# Fitting a minibinder to a yeast Rho GDP-dissociation inhibitor

A phenylalanine on a loop is the landmark of this site on the Rho GDP-dissociation inhibitor from the yeast family Debaryomycetaceae. Beside it lie glycines and a set of strands bearing both hydrophobic side chains and lysines. The binder is a 66-residue helical miniprotein. All structures and binding effects described here are computed predictions, not laboratory measurements.

Target sequence: MANSMKAARKTKEEIIADFENDLIRLESMTIKVDGHDEVLAFSRDMHPMPQRLHFILPEYSVYHLTIRYYVKQRPLKNLTYHQTVKKSGIVVDSRDLNMVQDARHGEYFEHTFIPGGVPGGAFLRSEYPAKSTIKENGEKIWSYKWTLEITKKVNKPTIGGFD

Starting binder: DDDDDEEEARIMRAQQRKLLKKLEKMGPKISKKEKLKKAEVPGVDVDNATEKDVDDFYEHLEKVVQ

Here is the predicted structure of the unmutated complex.
Amino acid sequence: MANSMKAARKTKEEIIADFENDLIRLESMTIKVDGHDEVLAFSRDMHPMPQRLHFILPEYSVYHLTIRYYVKQRPLKNLTYHQTVKKSGIVVDSRDLNMVQDARHGEYFEHTFIPGGVPGGAFLRSEYPAKSTIKENGEKIWSYKWTLEITKKVNKPTIGGFD
Amino acid sequence: DDDDDEEEARIMRAQQRKLLKKLEKMGPKISKKEKLKKAEVPGVDVDNATEKDVDDFYEHLEKVVQ
């Protein structure tokens, strides 16, 4: 009985609930990789909806992350974005990035961050838990989880999480 | 609500800095691959790794500690 602890499949509503709190709602998270035509997009209205947000990127690549978000109840000031991508013994990314100085409530915003790098090699090709944290004036107001998989250079970037 | 993730990343970076110093202290006569094997780094299977895999790992360690 203990060995059958597979998580039940989540509904779309359950999945997108993890990408919103009372202050901010993620509308989409998009990755483009230099040298590749694929556009990897997770959005609240996508179909089919993946069970989790999972980006699969080739090693040694440069990627461009864009988020689109909605500010709900009040204006937000001096927003920054912190991304952790790590597992036991290995940090792939842990950076604070500028986002926006002033965001009125009731509006959508879009930000493309400075490019990120994907390392390579057999020790680094793996799947990593990732967390995105939004801070207002340096104080955490919201976070959401995703995963990054680093694959061989020959592979195309892909959005995963479908089963 | 997870200040622990940033603190964990900070701790892991410090551990990686210490690892790099340990590897450098072994001196120039021991190969990078043998140094990694002696260091017994979790999740690093040196026996099945190429020299490029080893070089890439060192490069990543150096980048992360900067």
């Amino acid at each position: 009985m203990a060995n059958s602890m597979k998580a039940a499949r989540k509904t779309k509503e359950e999945i997108i609930a993890d990408f919103e709190n009372d202050l901010i709602r993620l509308e989409s998270m998009t990755i483009k990789v230099d040298g590749h035509d694929e556009v990897l997009a997770f959005s609240r209205d996508m179909h089919p909806m993946p069970q989790r947000l999972h980006f699969i990127l080739p090693e040694y690549s440069v990627y461009h992350l864009t988020i689109r978000y909605y500010v709900k109840q009040r204006p937000l000031k001096n927003l920054t974005y912190h991304q952790t991508v790590k597992k036991s013994g290995i940090v792939v990314d842990s950076r604070d990035l500028n986002m926006v100085q002033d965001a009125r409530h009731g509006e959508y915003f879009e930000h493309t961050f400075i490019p990120g790098g994907v390392p390579g090699g057999a020790f680094l090709r793996s799947e990593y838990p990732a967390k995105s944290t939004i801070k207002e004036n340096g104080e955490k107001i919201w976070s959401y989880k995703w995963t990054l998989e680093i694959t061989k250079k020959v592979n195309k970037p892909t959005i995963g999480g479908f089963d | 609500d997870d200040d622990d993730d940033e603190e964990e990343a900070r701790i892991m970076r410090a551990q990686q800095r210490k690892l790099l110093k340990k590897l450098e202290k072994m001196g120039p006569k021991i190969s990078k691959k043998e140094k990694l094997k002696k260091a017994e780094v979790p999740g690093v299977d040196v026996d099945n790794a190429t020299e490029k895999d080893v070089d890439d790992f060192y490069e990543h360690l150096e980048k992360v500690v900067q």

At the start, the binder's helix 1 runs past target Lys86, Lys131 and Val91, while helix 3 and a binder loop gather around that phenylalanine, Phe123. Each mutant is made from the best design so far, called the template, and compared with it.

## The two contact helices

Asp5 to Gly with Glu6 to Ile: predicted binding deteriorates versus the template. In helix 1, Asp5 forms a salt bridge with target Lys86 and rests against Lys131, whereas glycine only grazes them. Ile6 keeps the contact with target His82 but cannot replace the bridge from Glu6 to Lys135. Removing acids beside these lysines probably costs attraction, and glycine may also loosen the helix.

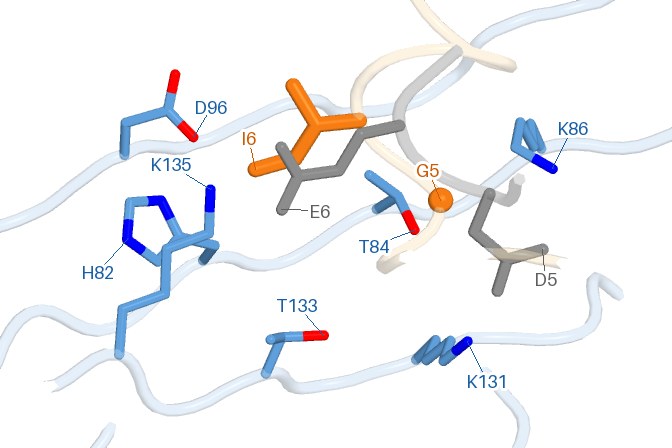
Glu6 to Ile and Asp5 to Gly, with old side chains gray, new ones orange and target residues, including His82, Lys86, Lys131 and Lys135, blue. These views use one predicted model apiece and draw its polar contacts as dashes; a bond that most other predictions lack is treated as absent in the text.

With Phe57 to Tyr and His60 to Met in helix 3, recognition of the target is predicted to improve. Tyr57 keeps the ring's contacts with target Phe123 and Leu124 and also reaches Ile90. Met60 gives up the histidine's hydrogen bond to the target Val91 backbone and lies against Ile90, Val92 and Leu124. A flexible, nonpolar side chain plausibly suits that greasy patch, though either substitution could be responsible. Both enter the template.

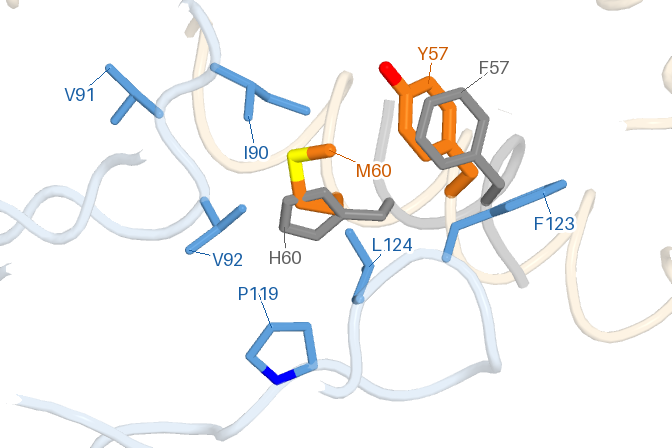
His60 to Met and Phe57 to Tyr beside target Ile90, Val92, Phe123 and Leu124.

Introducing Asp56 to His sharply lowers predicted binding. In helix 3, Asp56 hydrogen-bonds to target Tyr60 and sits close against Gly120 and Gly121. With histidine there, the binder cannot be placed on the target with confidence, so its new contacts are unknown. The likely reading is that this spot against the loop backbone fits a short hydrogen-bond acceptor better than a ring.

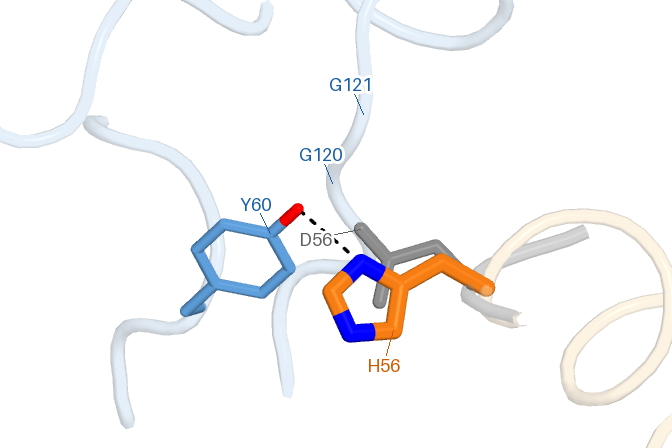
Asp56 to His near target Tyr60, Gly120 and Gly121.

For Ala9 to Met, Leu36 to Met and Tyr57 to Lys together, the predicted direction of binding is steeply downward. In the template, Ala9 of helix 1 touches target Lys86, Leu36 of helix 2 just brushes Phe123, and Tyr57 lies on Ile90, Phe123 and Leu124. The mutant has no reliable bound arrangement. A charge on that hydrophobic surface could explain this, as could crowding at position 9.

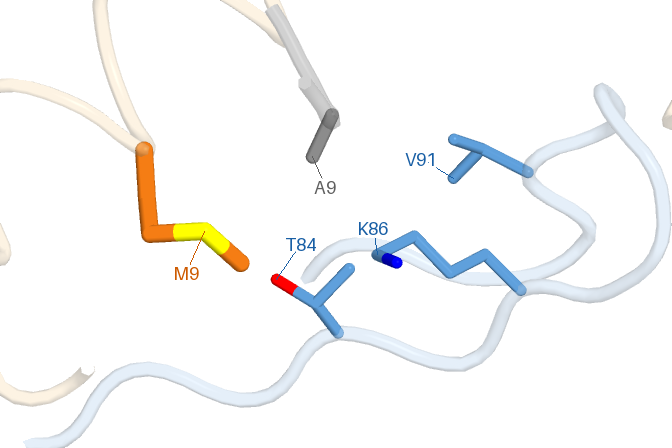
Ala9 to Met, with the mutant overlaid on the template's pose, near target Thr84, Lys86 and Val91.

Where Glu51 to Asp is made, the binder's modelled affinity climbs. Neither side chain at this helix 3 position holds a steady contact with the target, so the contacts do not explain the gain. Asp51 is carried forward.

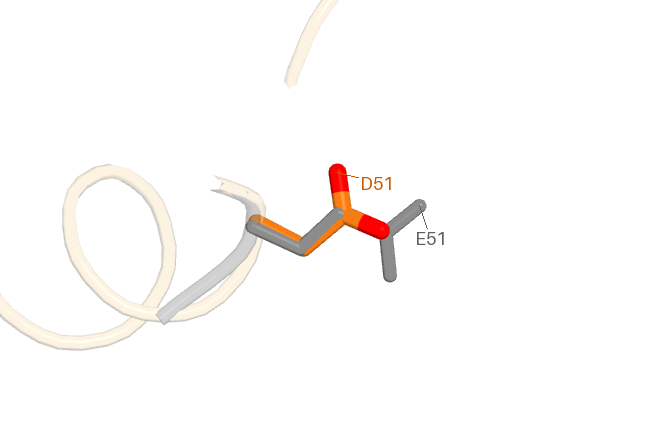
Glu51 to Asp, with no target residue near enough to be drawn.

## Helix 1 and the strand around Val91

Asp2 to Glu, Met12 to Ile and Arg13 to Leu: computed binding improves over the template. Asp2 leans on target Lys131, while the longer Glu2 forms a salt bridge with Lys140 and hydrogen-bonds to Ser143. Ile12 stays on target Gly89 and Val91 and exchanges Lys86 for Ile90. Leu13 touches Val91 as arginine does, but without bringing a positive charge to a lysine-rich surface.

Compact hydrophobic groups seem well matched to this strand, although the individual contributions cannot be separated. All three substitutions join the template, even though binder Glu6 loses its bridge to Lys135 and Tyr57 its contact with Ile90.

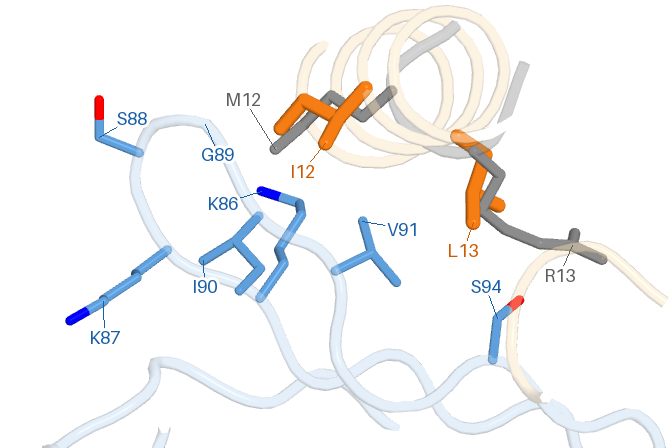
Met12 to Ile and Arg13 to Leu along target Lys86, Gly89, Ile90 and Val91.

Should Leu13 to Val and Val46 to Glu be made, recognition is expected to deteriorate badly. Val13 still touches target Val91. In the binder loop, Glu46 loses the valine's faint contact with Phe123, and elsewhere Glu2 loses its hydrogen bond to Ser143. These modest changes hardly account for so large a drop. Valine's weaker helix preference or a new charge in the loop may unsettle the binder itself.

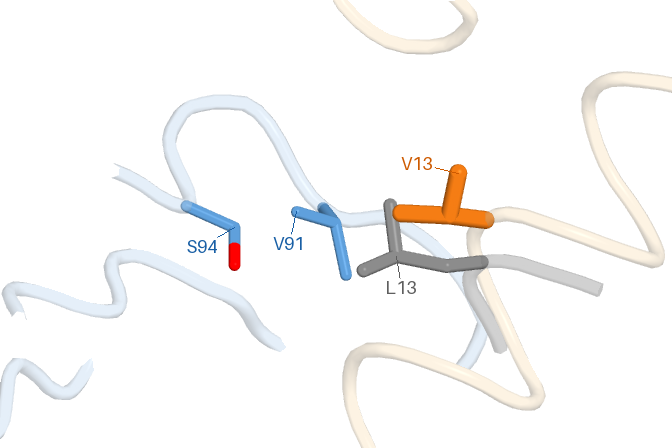
Leu13 to Val beside target Val91 and Ser94.

## Around the Phe123 loop

Introducing Ile12 to Asn, Ala49 to Leu and Asp56 to Tyr greatly lowers predicted binding. The original residues meet the target at the Gly89 to Val91 stretch, at Phe123, and at Tyr60 and the loop glycines, respectively. No trustworthy complex emerges for the mutant. A ring at position 56 echoes the histidine result, but a polar residue at 12 or extra bulk at 49 may contribute too.

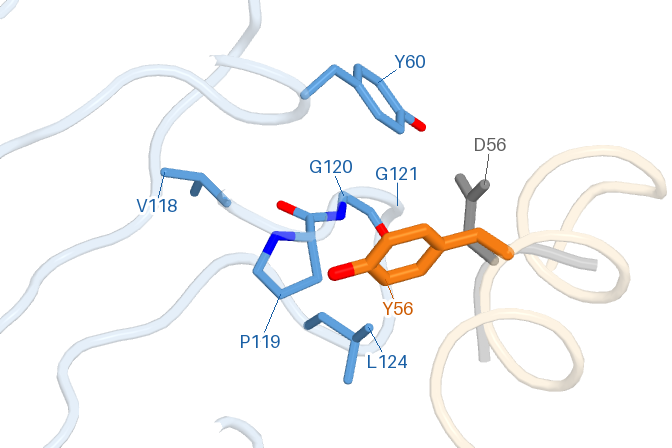
Asp56 to Tyr, with the mutant overlaid on the template's pose, near target Tyr60, Gly120, Gly121 and Leu124.

For Val44 to Tyr, predicted binding heads downward. Tyrosine touches target Phe123 from the binder loop, just as valine does. However, binder Ala49 and Asp53 both lose their packing against that ring, and Asp53 also stops packing against Ala122. The large side chain appears to keep its own contact at the expense of its neighbours.

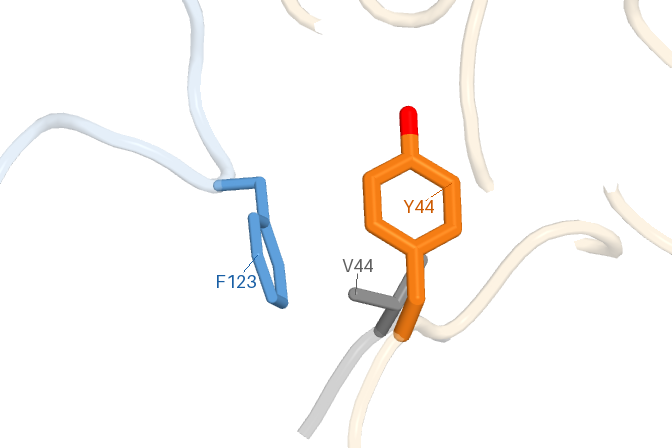
Val44 to Tyr beside target Phe123.

Where Asp1 to Asn, Asp53 to Tyr and Lys63 to Glu are combined, modelled affinity falls a long way. Position 1 has no lasting contact in either form. Tyr53 touches target Phe123 but lacks the aspartate's hydrogen bond to the Ala122 backbone. Glu63 bonds to the backbone of target Gly120, where Lys63 only skims Gly117. The whole binder shifts, and its Val44 and Ala49 come off Phe123. Bulk at position 53 is a plausible cause, though it is not tested alone.

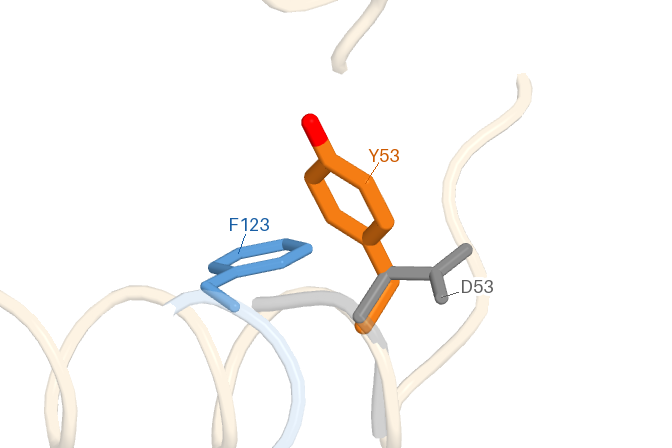
Asp53 to Tyr beside target Phe123, with the old binder overlaid on the new pose.

Asp5 to Glu with Tyr57 to Asn: predicted binding deteriorates severely versus the template. Asp5 pairs with target Lys86, Lys131 and Lys145, while Glu5 retains only Lys145 despite having the same charge. Asn57 scarcely reaches Phe123 and Leu124, which the tyrosine ring covers, and binder Met60 loses Ile90. Both the charged and the hydrophobic parts of the interface thin out, so either may drive the loss.

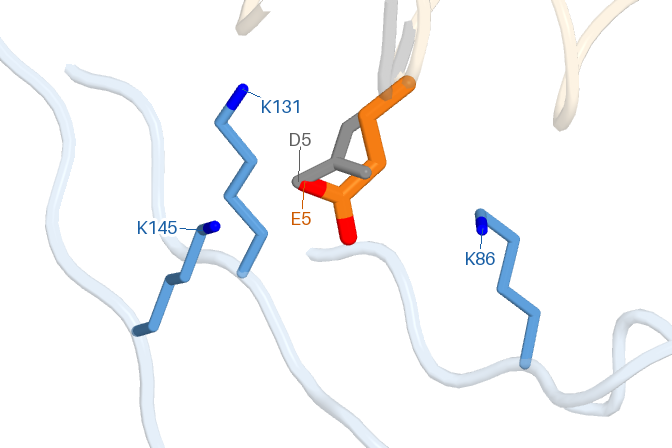
Asp5 to Glu among target Lys86, Lys131 and Lys145.

With Asp3 to Gln, Ala49 to Leu and Asp56 to Trp, recognition is predicted to become far poorer. Asp3 has no regular partner, Ala49 rests on target Phe123, and Asp56 bonds to Tyr60. The mutant's position on the target is too uncertain to read contacts from. Another ring at 56 fits the idea of a tight space, although Leu49 remains a suspect as well.

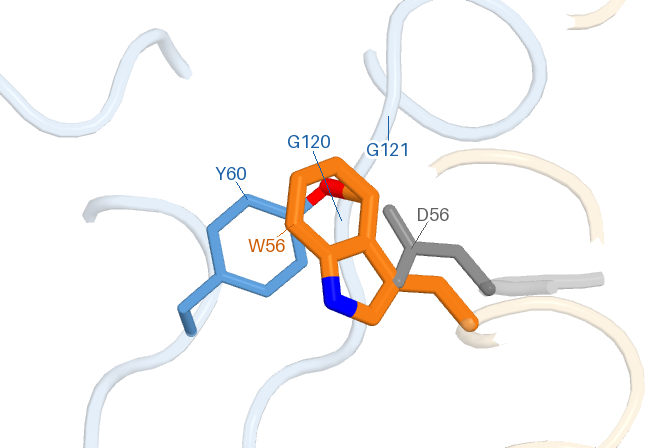
Asp56 to Trp near target Tyr60, Gly120 and Gly121.

Introducing Val54 to His lowers computed binding. This helix 3 valine is only in glancing contact with target Phe123, whereas histidine presses against it, and binder Met60 gains a contact with Pro119. The added contacts do not explain the decline. Perhaps a polar ring is costly to bury here, or fits the binder's own fold less well.

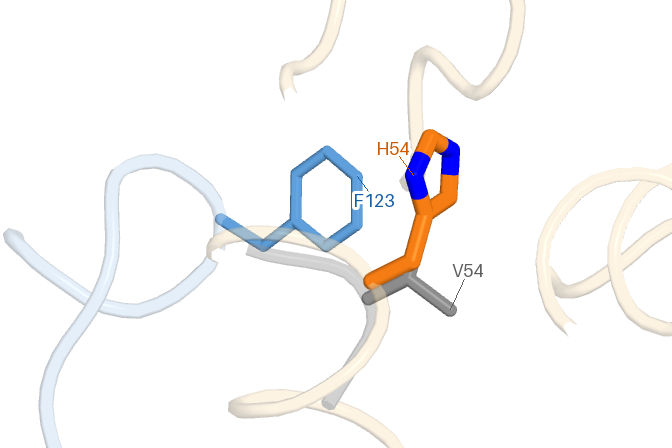
Val54 to His beside target Phe123.

## The acidic tip and the loop contacts

For Glu2 to Leu with Asp53 to Asn, the predicted trend in binding is downward. Leu2 gives up the links to target Lys140 and Ser143 and only brushes Lys131, though binder Asp3 takes over the bridge to Lys140. Asn53 stays on target Phe123 but loses the hydrogen bond to the Ala122 backbone. That bond also disappears with Tyr53, which suggests it matters.

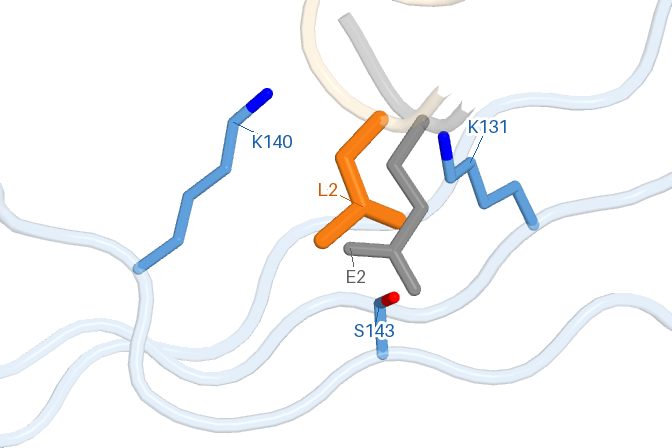
Glu2 to Leu near target Lys131, Lys140 and Ser143.

Where Asp3 to Gly and Val44 to Leu are made, modelled affinity is essentially preserved. Position 3 makes no steady contact either way, Leu44 keeps valine's contact with target Phe123, and binder Glu6 regains its bridge to Lys135. Unlike tyrosine, leucine seems to fit without displacing its neighbours. The template stays as it is.

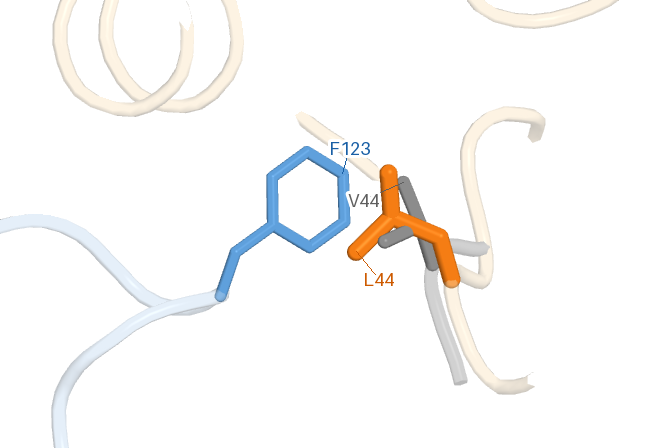
Val44 to Leu beside target Phe123.

Glu2 to Asn: predicted binding holds steady versus the template. The salt bridge to target Lys140 goes, but asparagine hydrogen-bonds to Lys131, Lys140 and Ser143. A negative charge is apparently optional at this position. The substitution is not carried forward.

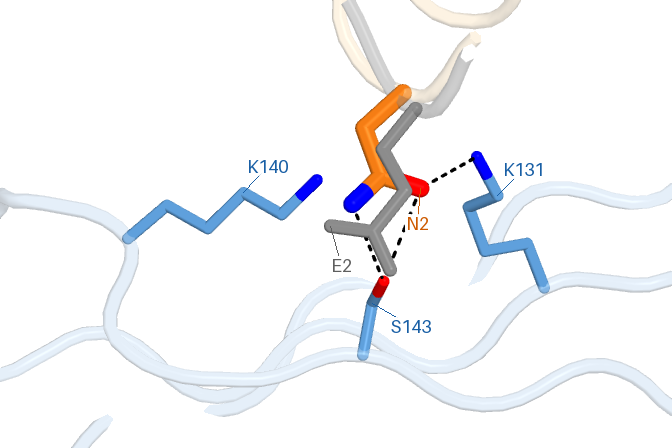
Glu2 to Asn near target Lys131, Lys140 and Ser143.

Should Glu2 to Pro be made, recognition is expected to continue much as before. The glutamate's links to target Lys140 and Ser143 give way to a hydrogen bond from the proline backbone to Lys131. Binder Asp5 loses its bridge to Lys131, while Asp3 pairs with Lys140 and Glu6 with Lys135. Neighbouring acids seem able to compensate, and this tolerance points to Asn53 as the likelier problem in the Leu2 mutant. The template keeps Glu2.

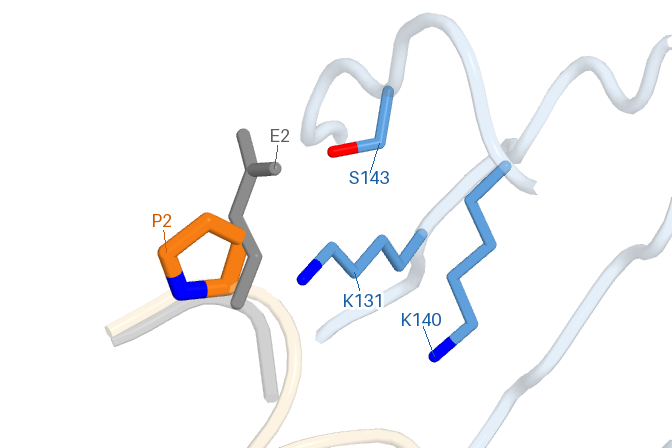
Glu2 to Pro near target Lys131, Lys140 and Ser143.

## The whole interface

The best design carries Asp2 to Glu, Met12 to Ile, Arg13 to Leu, Glu51 to Asp, Phe57 to Tyr and His60 to Met. It is predicted to bind far better than the starting binder, and its interface is modelled with confidence.

Final binder: DEDDDEEEARIILAQQRKLLKKLEKMGPKISKKEKLKKAEVPGVDVDNATDKDVDDYYEMLEKVVQ

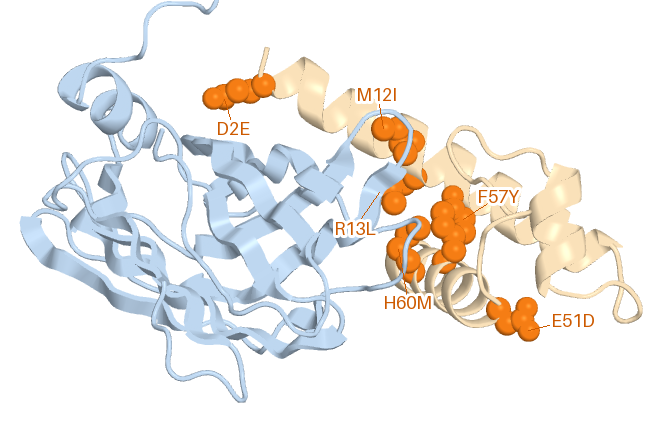
The final complex, with the target pale blue, the binder pale orange and side chains that differ from the start as orange spheres.

Along helix 1, the predictions favor acids facing the target's lysines, particularly Asp5 among Lys86, Lys131 and Lys145, with Glu8 alongside. Position 2 accepts several side chains. Against the target's Ile90 to Val92 stretch, they favor nonpolar residues such as Ile12, Leu13 and Met60, with an aromatic ring at 57 covering Phe123 and Leu124. Most of these preferences come from combined substitutions.

Around the target loop, the predictions favor short aspartates: Asp56 bonding to Tyr60 and, less certainly, Asp53 bonding to the Ala122 backbone. Asp51 is preferred to glutamate without a steady contact. Target Phe123 is best surrounded by modest aliphatic side chains, with valine or leucine at 44, alanine at 49 and valine at 54. The substitutions to avoid are rings at 44, 54 and above all 56, and probably also replacing Asp53 or trading the ring at 57 for a charged or small polar group.